The target is a PsbP C-terminal domain-containing protein from unclassified Deltaproteobacteria.

Target sequence: MLAVVLSLVFTSTQLIAQNDGQPVVNDLLGVTVSPPEGWELVKLPGNDKSIASYRHAESGSQLEVIGTKLINSDMTQVFFDTFHQSLLGADFVEYSAATDTKIGAIDGKQTEYSFEHTGLKLRVVVFSFTKDDSAFLVIGYFEDAKRDTYYESLKSLVDQLKFS

Starting nanobody, numbered sequentially along the chain: EVQLVESGGGLVQAGGSLRLSCAASGFTISKSFMYWYRQAPGKEREWVAAILLRGTTYYADSVKGRFTISRDNSKNTVYLQMNSLKPEDTAVYYCNVLVPIGPFEQKEYWGQGTQVTVSS

In silico complex, binder last:
């Protein structure tokens, strides 16, 4: 199943705090997600593809780890382009061209998107990569002015991912 | 209420053609992500084709050059044109849709499936 579920930024109909400081282990996808310092683990309603979601209470910034098994390797580009077009369909625009990056030893891409309507300015930073037969997105949702302050937490989340 | 109804399956000889239809109601296909999957008996379901929100199309390697996904917004219907059919294309074909319902929220729906049988 190729489905991308996006979370609401800065508003949610329901957030369930689960902050016990423990890593989130996903055995099916072979990934362990460590909580970034100062962020609270939350569960977002209707987002069953999310491995882990974190909220920074003071800023309202959010981090999310999404992963899925690819039914076949042909689906890699479809999965990433589905997410890309979901953001474009929500009136985001590409802020910068995708750049090559590393997730530990894994080659990936970093892409940024921006949104501006009626005084609301948002920035979305996305790390995208594959590992074995799975595809992953690690996403930061920020107010535009707060992107640089909280990007380091997103990068820490990415750098601390462990694969089994 | 959202509904997806596949049709156009049947029995066809190898080398033949079929066109599958996926008629949608309760949402507008021009603003949705549409996919075809198939599942043969005893095998895992596999992805076949996609037509994304902005009209970009993708195909699994096993069907490239033989299958074409398209949509007709006036009929709120997605098609899968299948040419040069092979016995290994025998499967139940499923229509799948992701419907955006907010800036960061989507709902997923599946059709009931339509049988395609390709005889040698």
């Amino acid at each position: 199943m190729l489905a991308v579920v996006l979370s609401l930024v800065f508003t949610s109909t329901q957030l369930i705090a689960q902050n016990d400081g423990q890593p989130v282990v996903n055995d099916l996808l072979g990934v362990t997600v460590s909580p970034p310092e100062g962020w609270e683990l939350v569960k977002l309603p209707g987002n069953d593809k999310s491995i882990a979601s974190y909220r920074h209470a003071e800023s309202g910034s959010q981090l999310e780890v999404i992963g899925t098994k690819l039914i076949n390797s042909d689906m890699t580009q479809v999965f990433f382009d589905t997410f890309h077009q979901s953001l474009l369909g929500a009136d985001f625009v590409e802020y910068s061209a995708a750049t090559d990056t590393k997730i530990g030893a894994i080659d990936g891409k970093q892409t940024e998107y921006s949104f501006e309507h009626t005084g609301l300015k948002l920035r979305v930073v996305v790390f995208s990569f594959t590992k074995d037969d799975s595809a992953f997105l690690v996403i930061g949702y920020f107010e535009d002015a707060k992107r640089d302050t909280y990007y380091e937490s997103l990068k820490s989340l990415v750098d601390q991912l462990k694969f089994s | 209420e959202v509904q997806l109804v596949e049709s156009g399956g049947g029995l066809v000889q190898a080398g033949g053609s079929l066109r599958l239809s996926c008629a949608a109601s309760g949402f507008t296909i021009s603003k949705s992500f549409m996919y075809w999957y198939r599942q043969a008996p005893g095998k895992e379901r596999e992805w076949v084709a996609a037509i994304l929100l902005r009209g970009t199309t993708y195909y699994a390697d096993s069907v490239k050059g033989r299958f074409t996904i398209s949509r007709d917004n006036s009929k709120n219907t997605v098609y899968l044109q299948m040419n040069s059919l092979k016995p290994e294309d025998t499967a139940v074909y499923y229509c799948n849709v992701l419907v955006p319902i907010g800036p960061f929220e989507q709902k997923e729906y599946w059709g009931q499936g339509t049988q395609v049988t390709v005889s040698s």

All structures and binding effects described here are computed, not measured.

Design 1 mutates the nanobody from R to L at position 54 and Q to N at position 106, for a large predicted gain. In CDR2, L54 still packs against the target's helical Q85 and L88 and keeps the backbone hydrogen bond to Q85, but loses arginine's bond to the L88 backbone. In CDR3, the shorter N106 only grazes target S86, where glutamine made a hydrogen bond. Leucine may suit its greasy neighbour L88, but neither mutation can be credited separately. This design becomes the parent.

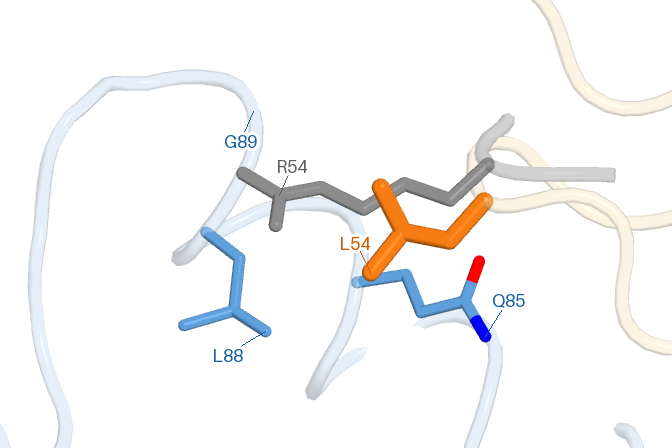
R to L at position 54 beside target Q85, L88 and G89, with the old side chain gray, the new one orange and target residues blue. Each close-up shows one of several predicted models, with close polar atoms joined by dashes; the discussion ignores those that don't recur across predictions.

Design 2, Y to T at position 35 in CDR1, is predicted to bind far worse. Tyrosine hydrogen-bonds to target T82, whereas threonine makes no lasting contact. Lost reach may contribute, as may branching close to the nanobody's backbone. The parent stays.

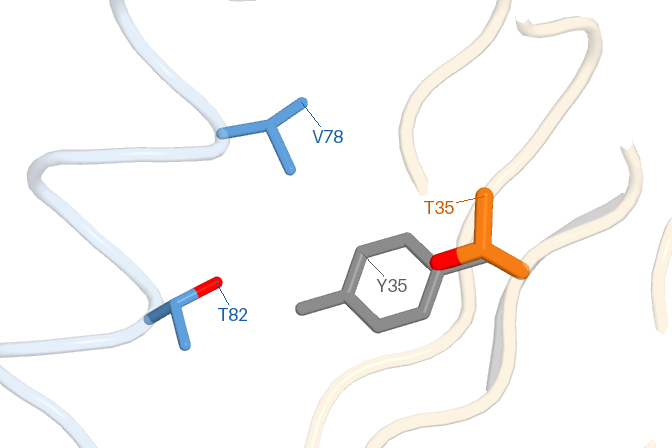
Y to T at position 35, with target V78 and T82.

Design 3 combines F to T at position 33 with F to R at position 104 and is much less likely to bind, by the model. The parent's F33 rests on target T82, Q85 and S86, and its F104 on F83, L87 and Y141. The mutant has no reliable placement. A charge in that hydrophobic patch could be costly, but either mutation may be responsible, and both are dropped.

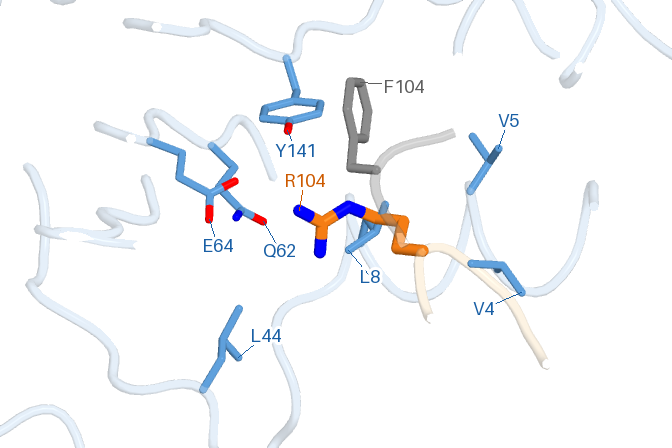
F to R at position 104, laid onto the parent's pose, with target residues including L8, E64 and Y141.

In design 4, L to Y at position 54 and P to E at position 100 are together predicted to weaken binding. Y54 keeps leucine's contacts and adds hydrogen bonds to the target backbone at L88 and G89, while framework Y37 gains packing on target M75. Position 100 in CDR3 shifts from brushing target M1 to brushing S86. The added contacts do not explain the loss; removing proline might loosen the loop. Neither mutation is kept.

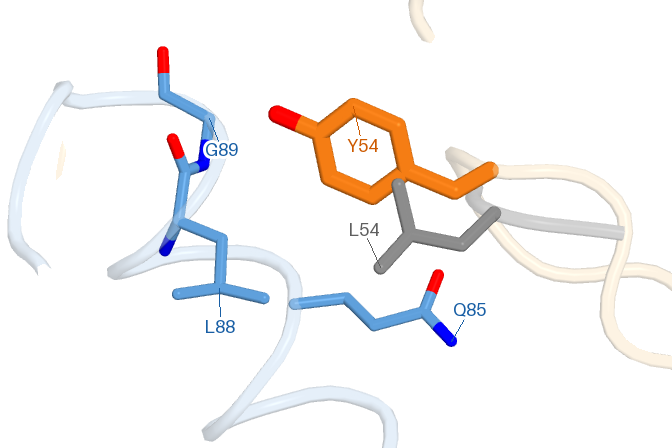
L to Y at position 54, with target Q85, L88 and G89.

Design 5 pairs F to H at position 33 with I to V at position 101, giving a large predicted loss. F33 lay against the target helix, while I101 in CDR3 had no stable contact. The mutant cannot be positioned with confidence, so contacts cannot tell us which mutation matters. The parent is unchanged.

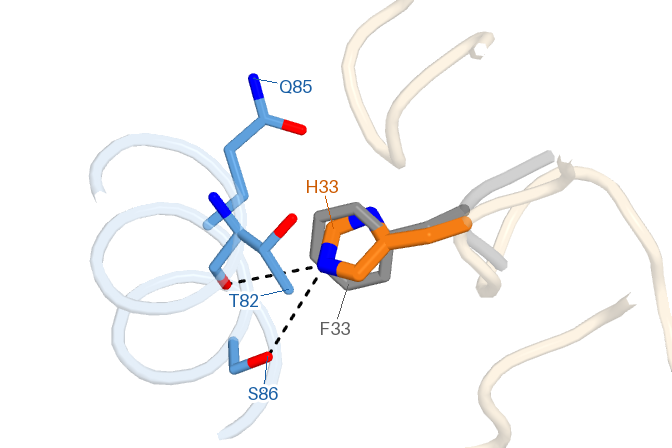
F to H at position 33, with target T82, Q85 and S86.

Design 6, F to H at position 33 with L to W at position 54, is predicted to be strongly deleterious. Both original residues touched target Q85, and again no dependable pose emerges. Tryptophan may be too bulky beside target L88. Although this design shares histidine with the previous one, neither tests it alone. The pair is discarded.

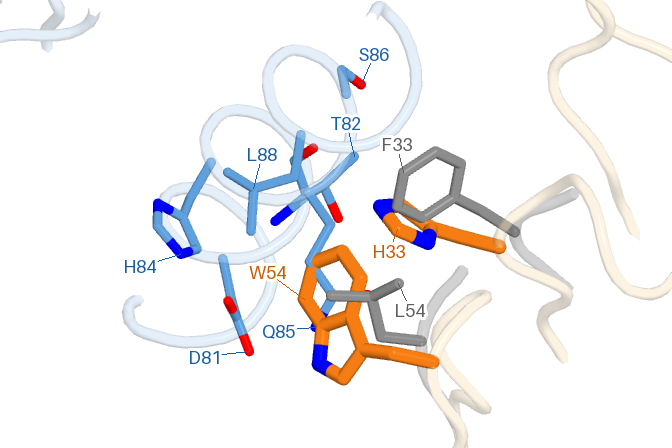
L to W at position 54 and F to H at position 33, laid onto the parent's pose, with target residues including T82, Q85, S86 and L88.

With L to F at position 52, design 7 is predicted to bind much worse. This CDR2 leucine fits against target D81 and Q85, a helical turn apart. Phenylalanine leaves the binding mode uncertain, which suggests too little room for a rigid ring. Leucine stays.

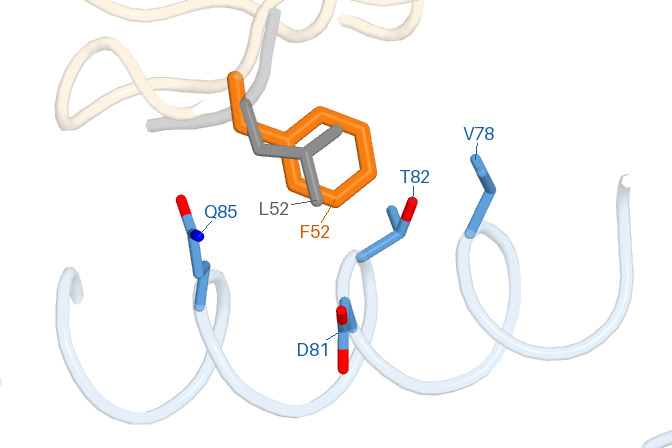
L to F at position 52, with target V78, D81, T82 and Q85.

Design 8, F to I at position 104, is predicted to strengthen binding. Isoleucine retains packing on target F83 and Y141, exchanges L87 for the strand residue I139, and makes a backbone hydrogen bond to target N47. Nanobody Y37 also picks up target M75. A smaller, branched hydrophobe may settle more comfortably between the target's helix and sheet. This is the new parent.

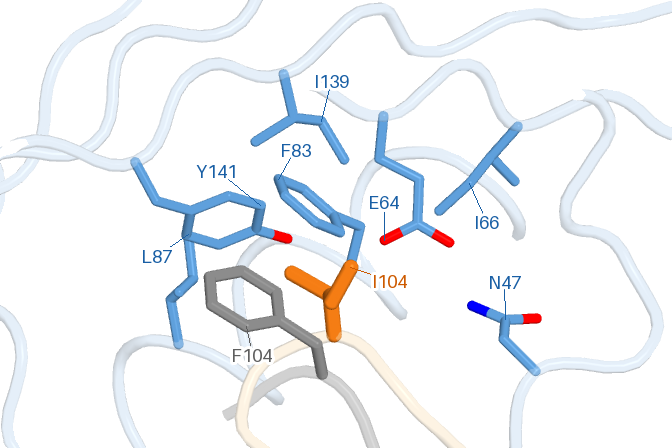
F to I at position 104, with target residues including N47, F83, L87, I139 and Y141.

Design 9, K to D at position 107 in CDR3, is predicted to be neutral. Neither residue holds a persistent target contact, which probably explains why reversing the charge matters so little. Lysine is retained.

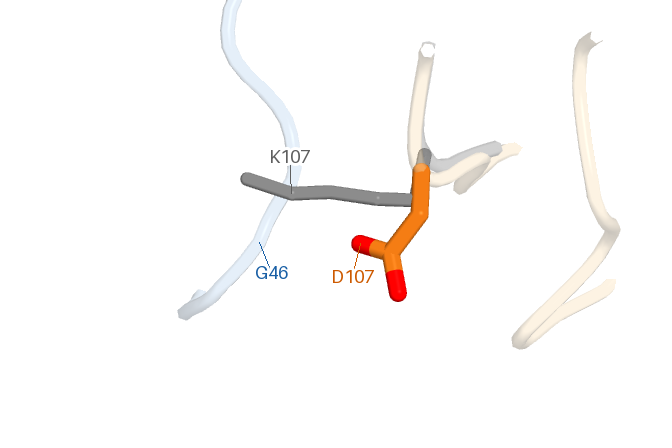
K to D at position 107, near target G46.

For design 10, G to L at position 55, the predicted loss is large. Glycine barely reaches target Q85, and leucine makes no stable contact. Elsewhere, nanobody L54 loses its packing on target L88, and P103 on A90. Glycine permits backbone angles that leucine disfavors, so it may shape the CDR2 turn that presents L54. The mutation is dropped.

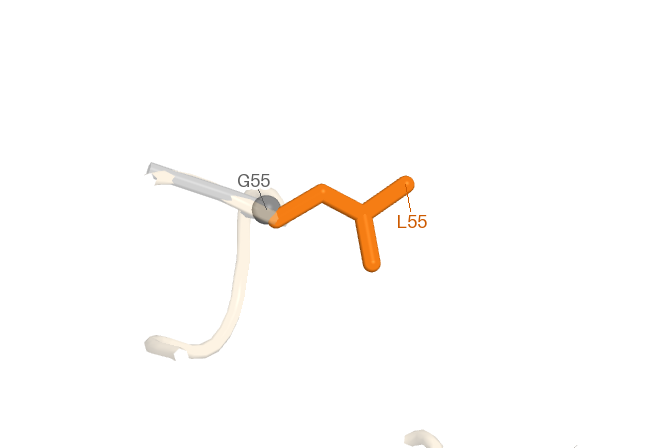
G to L at position 55, with no target residue close enough to draw.

Design 11, Y to N at position 35, leaves predicted binding about the same. Tyrosine's packing on target V78 and hydrogen bond to T82 disappear, as do nanobody W47's backbone bond to target N72 and L53's packing on Q85. Threonine also lost the T82 bond and fared far worse, although in an earlier parent, so that bond alone cannot explain both results. The parent keeps tyrosine.

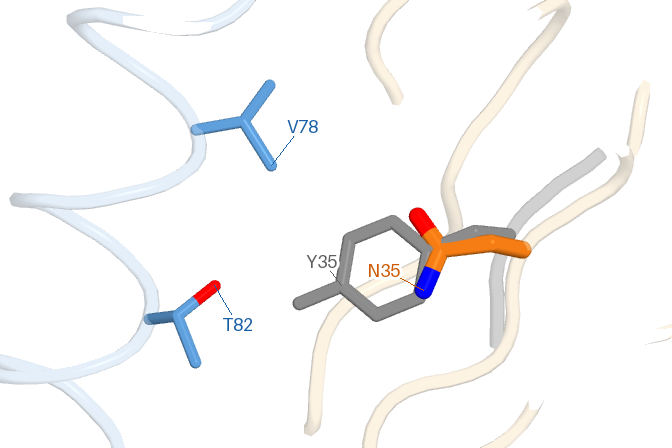
Y to N at position 35, with target V78 and T82.

Design 12, L to V at position 98 in CDR3, is less likely to bind, by the model. Leucine only skims target T82, and valine has no consistent contact. Other contacts also go: nanobody Y37 with target M75, W47 with N72, and P103 with V4. Valine's branching near the backbone may shift how the nanobody sits. It is not kept.

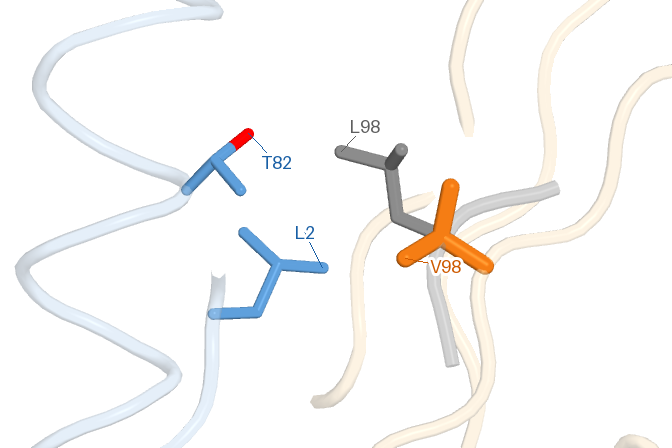
L to V at position 98, with target L2 and T82.

In design 13, L to K at position 98 makes no appreciable difference to predicted binding. Lysine also gives up the light touch on target T82, but the other contacts survive. Like leucine, it is unbranched at its first side-chain carbon, so shape may matter more here than hydrophobicity. The parent stands.

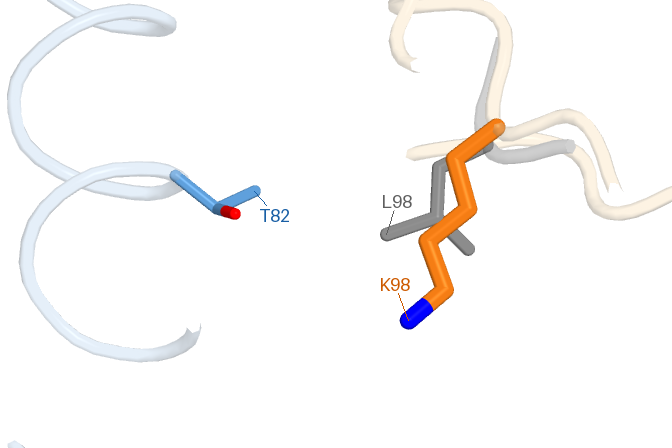
L to K at position 98, with target T82.

Design 14, L to F at position 53 in CDR2, is predicted to bind worse. The backbone hydrogen bond to target Q85 persists, but side-chain packing moves from Q85 to G89. The ring may fit this end of the helix less well, and leucine remains.

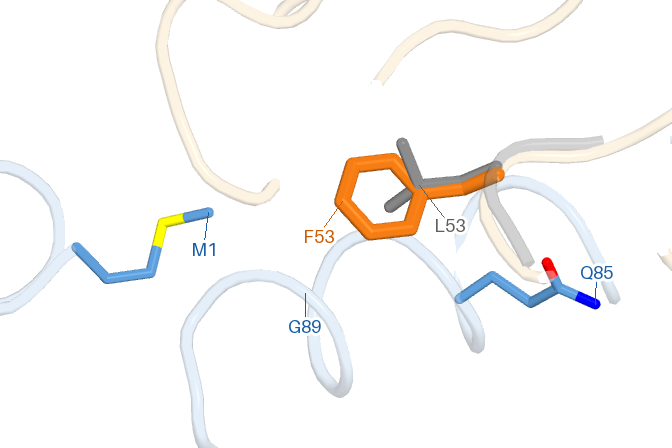
L to F at position 53, with target M1, Q85 and G89.

Design 15, Y to M at position 58 in CDR2, is predicted to weaken binding sharply. Methionine still packs on target Q77, V78 and D81, but cannot replace tyrosine's hydrogen bond to D81. Nanobody I104 gains target I66, while W47 loses its backbone bond to N72. Tyrosine probably suits this site because it offers both a flat packing surface and a donor for the carboxylate. It stays.

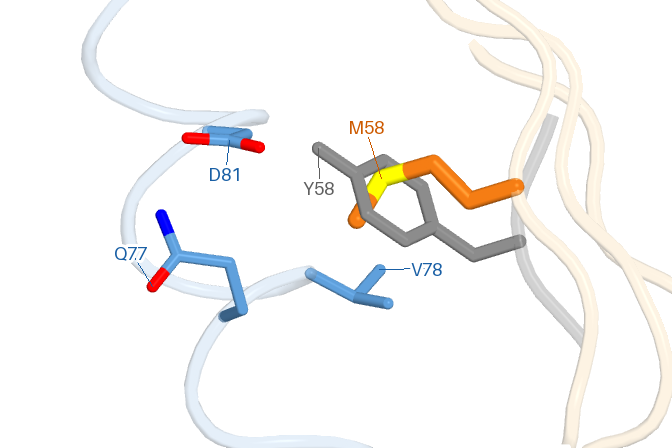
Y to M at position 58, with target Q77, V78 and D81.

Design 16, F to H at position 33 alone, is predicted to be beneficial. Histidine keeps a ring against target T82 and Q85 and adds hydrogen bonds to the T82 backbone and S86, plausibly a better match for this polar surface. CDR3 contacts shift too: P103 trades target V4 and A90 for Y141, E105 meets L44, and K107 meets G46. Nanobody L53 loses packing on Q85. The predicted losses in designs 5 and 6 may therefore reflect the accompanying mutations or the earlier parent, which still had F104. Histidine is kept.

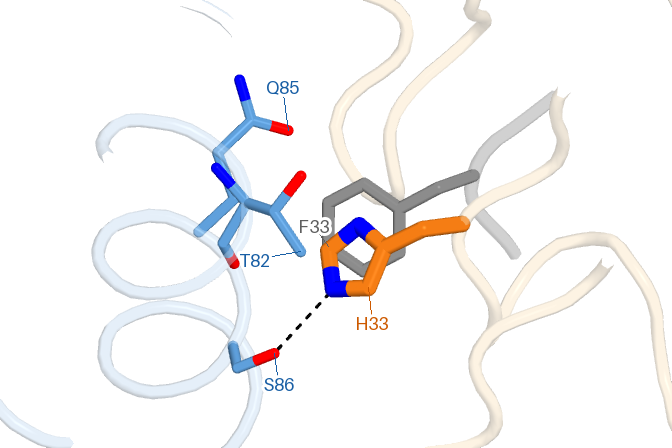
F to H at position 33, with target T82, Q85 and S86.

Design 16 is the best overall and is predicted to bind far better than the start, with a confidently modelled interface. It carries H33, L54, I104 and N106.

Final sequence: EVQLVESGGGLVQAGGSLRLSCAASGFTISKSHMYWYRQAPGKEREWVAAILLLGTTYYADSVKGRFTISRDNSKNTVYLQMNSLKPEDTAVYYCNVLVPIGPIENKEYWGQGTQVTVSS

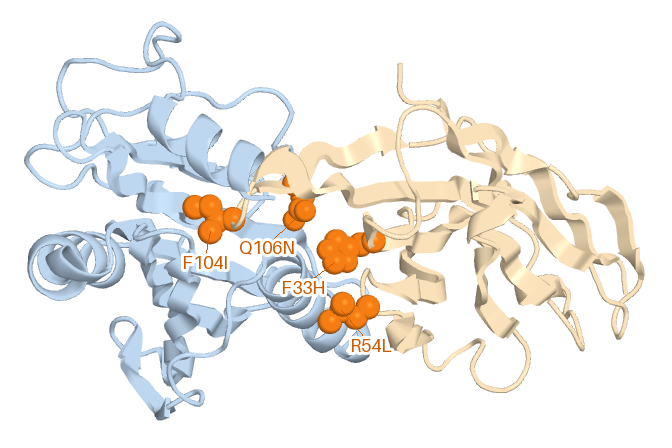
The final complex, with the target pale blue, the nanobody pale orange and side chains that differ from the start as orange spheres.

The predictions favor a binder that covers the target helix from D74 to L88 with a mix of packing and hydrogen bonds. On the nanobody, that means a polar ring at position 33 for target T82 and S86, tyrosine at 58 for D81, and leucines at 52 to 54 around Q85, with glycine at 55. Framework W47, never varied, covers the helix's beginning. At 104 they favor a compact hydrophobe against target F83, V124, I139 and Y141.

Position 35 tolerates asparagine and 98 lysine, while the charge at 107 mattered little where tested. The predictions disfavor phenylalanine at 52 or 53, leucine at 55, methionine at 58, threonine at 35 and valine at 98. Large aromatics at 54 and arginine at 104 are also suspect, though they were tried only alongside other mutations.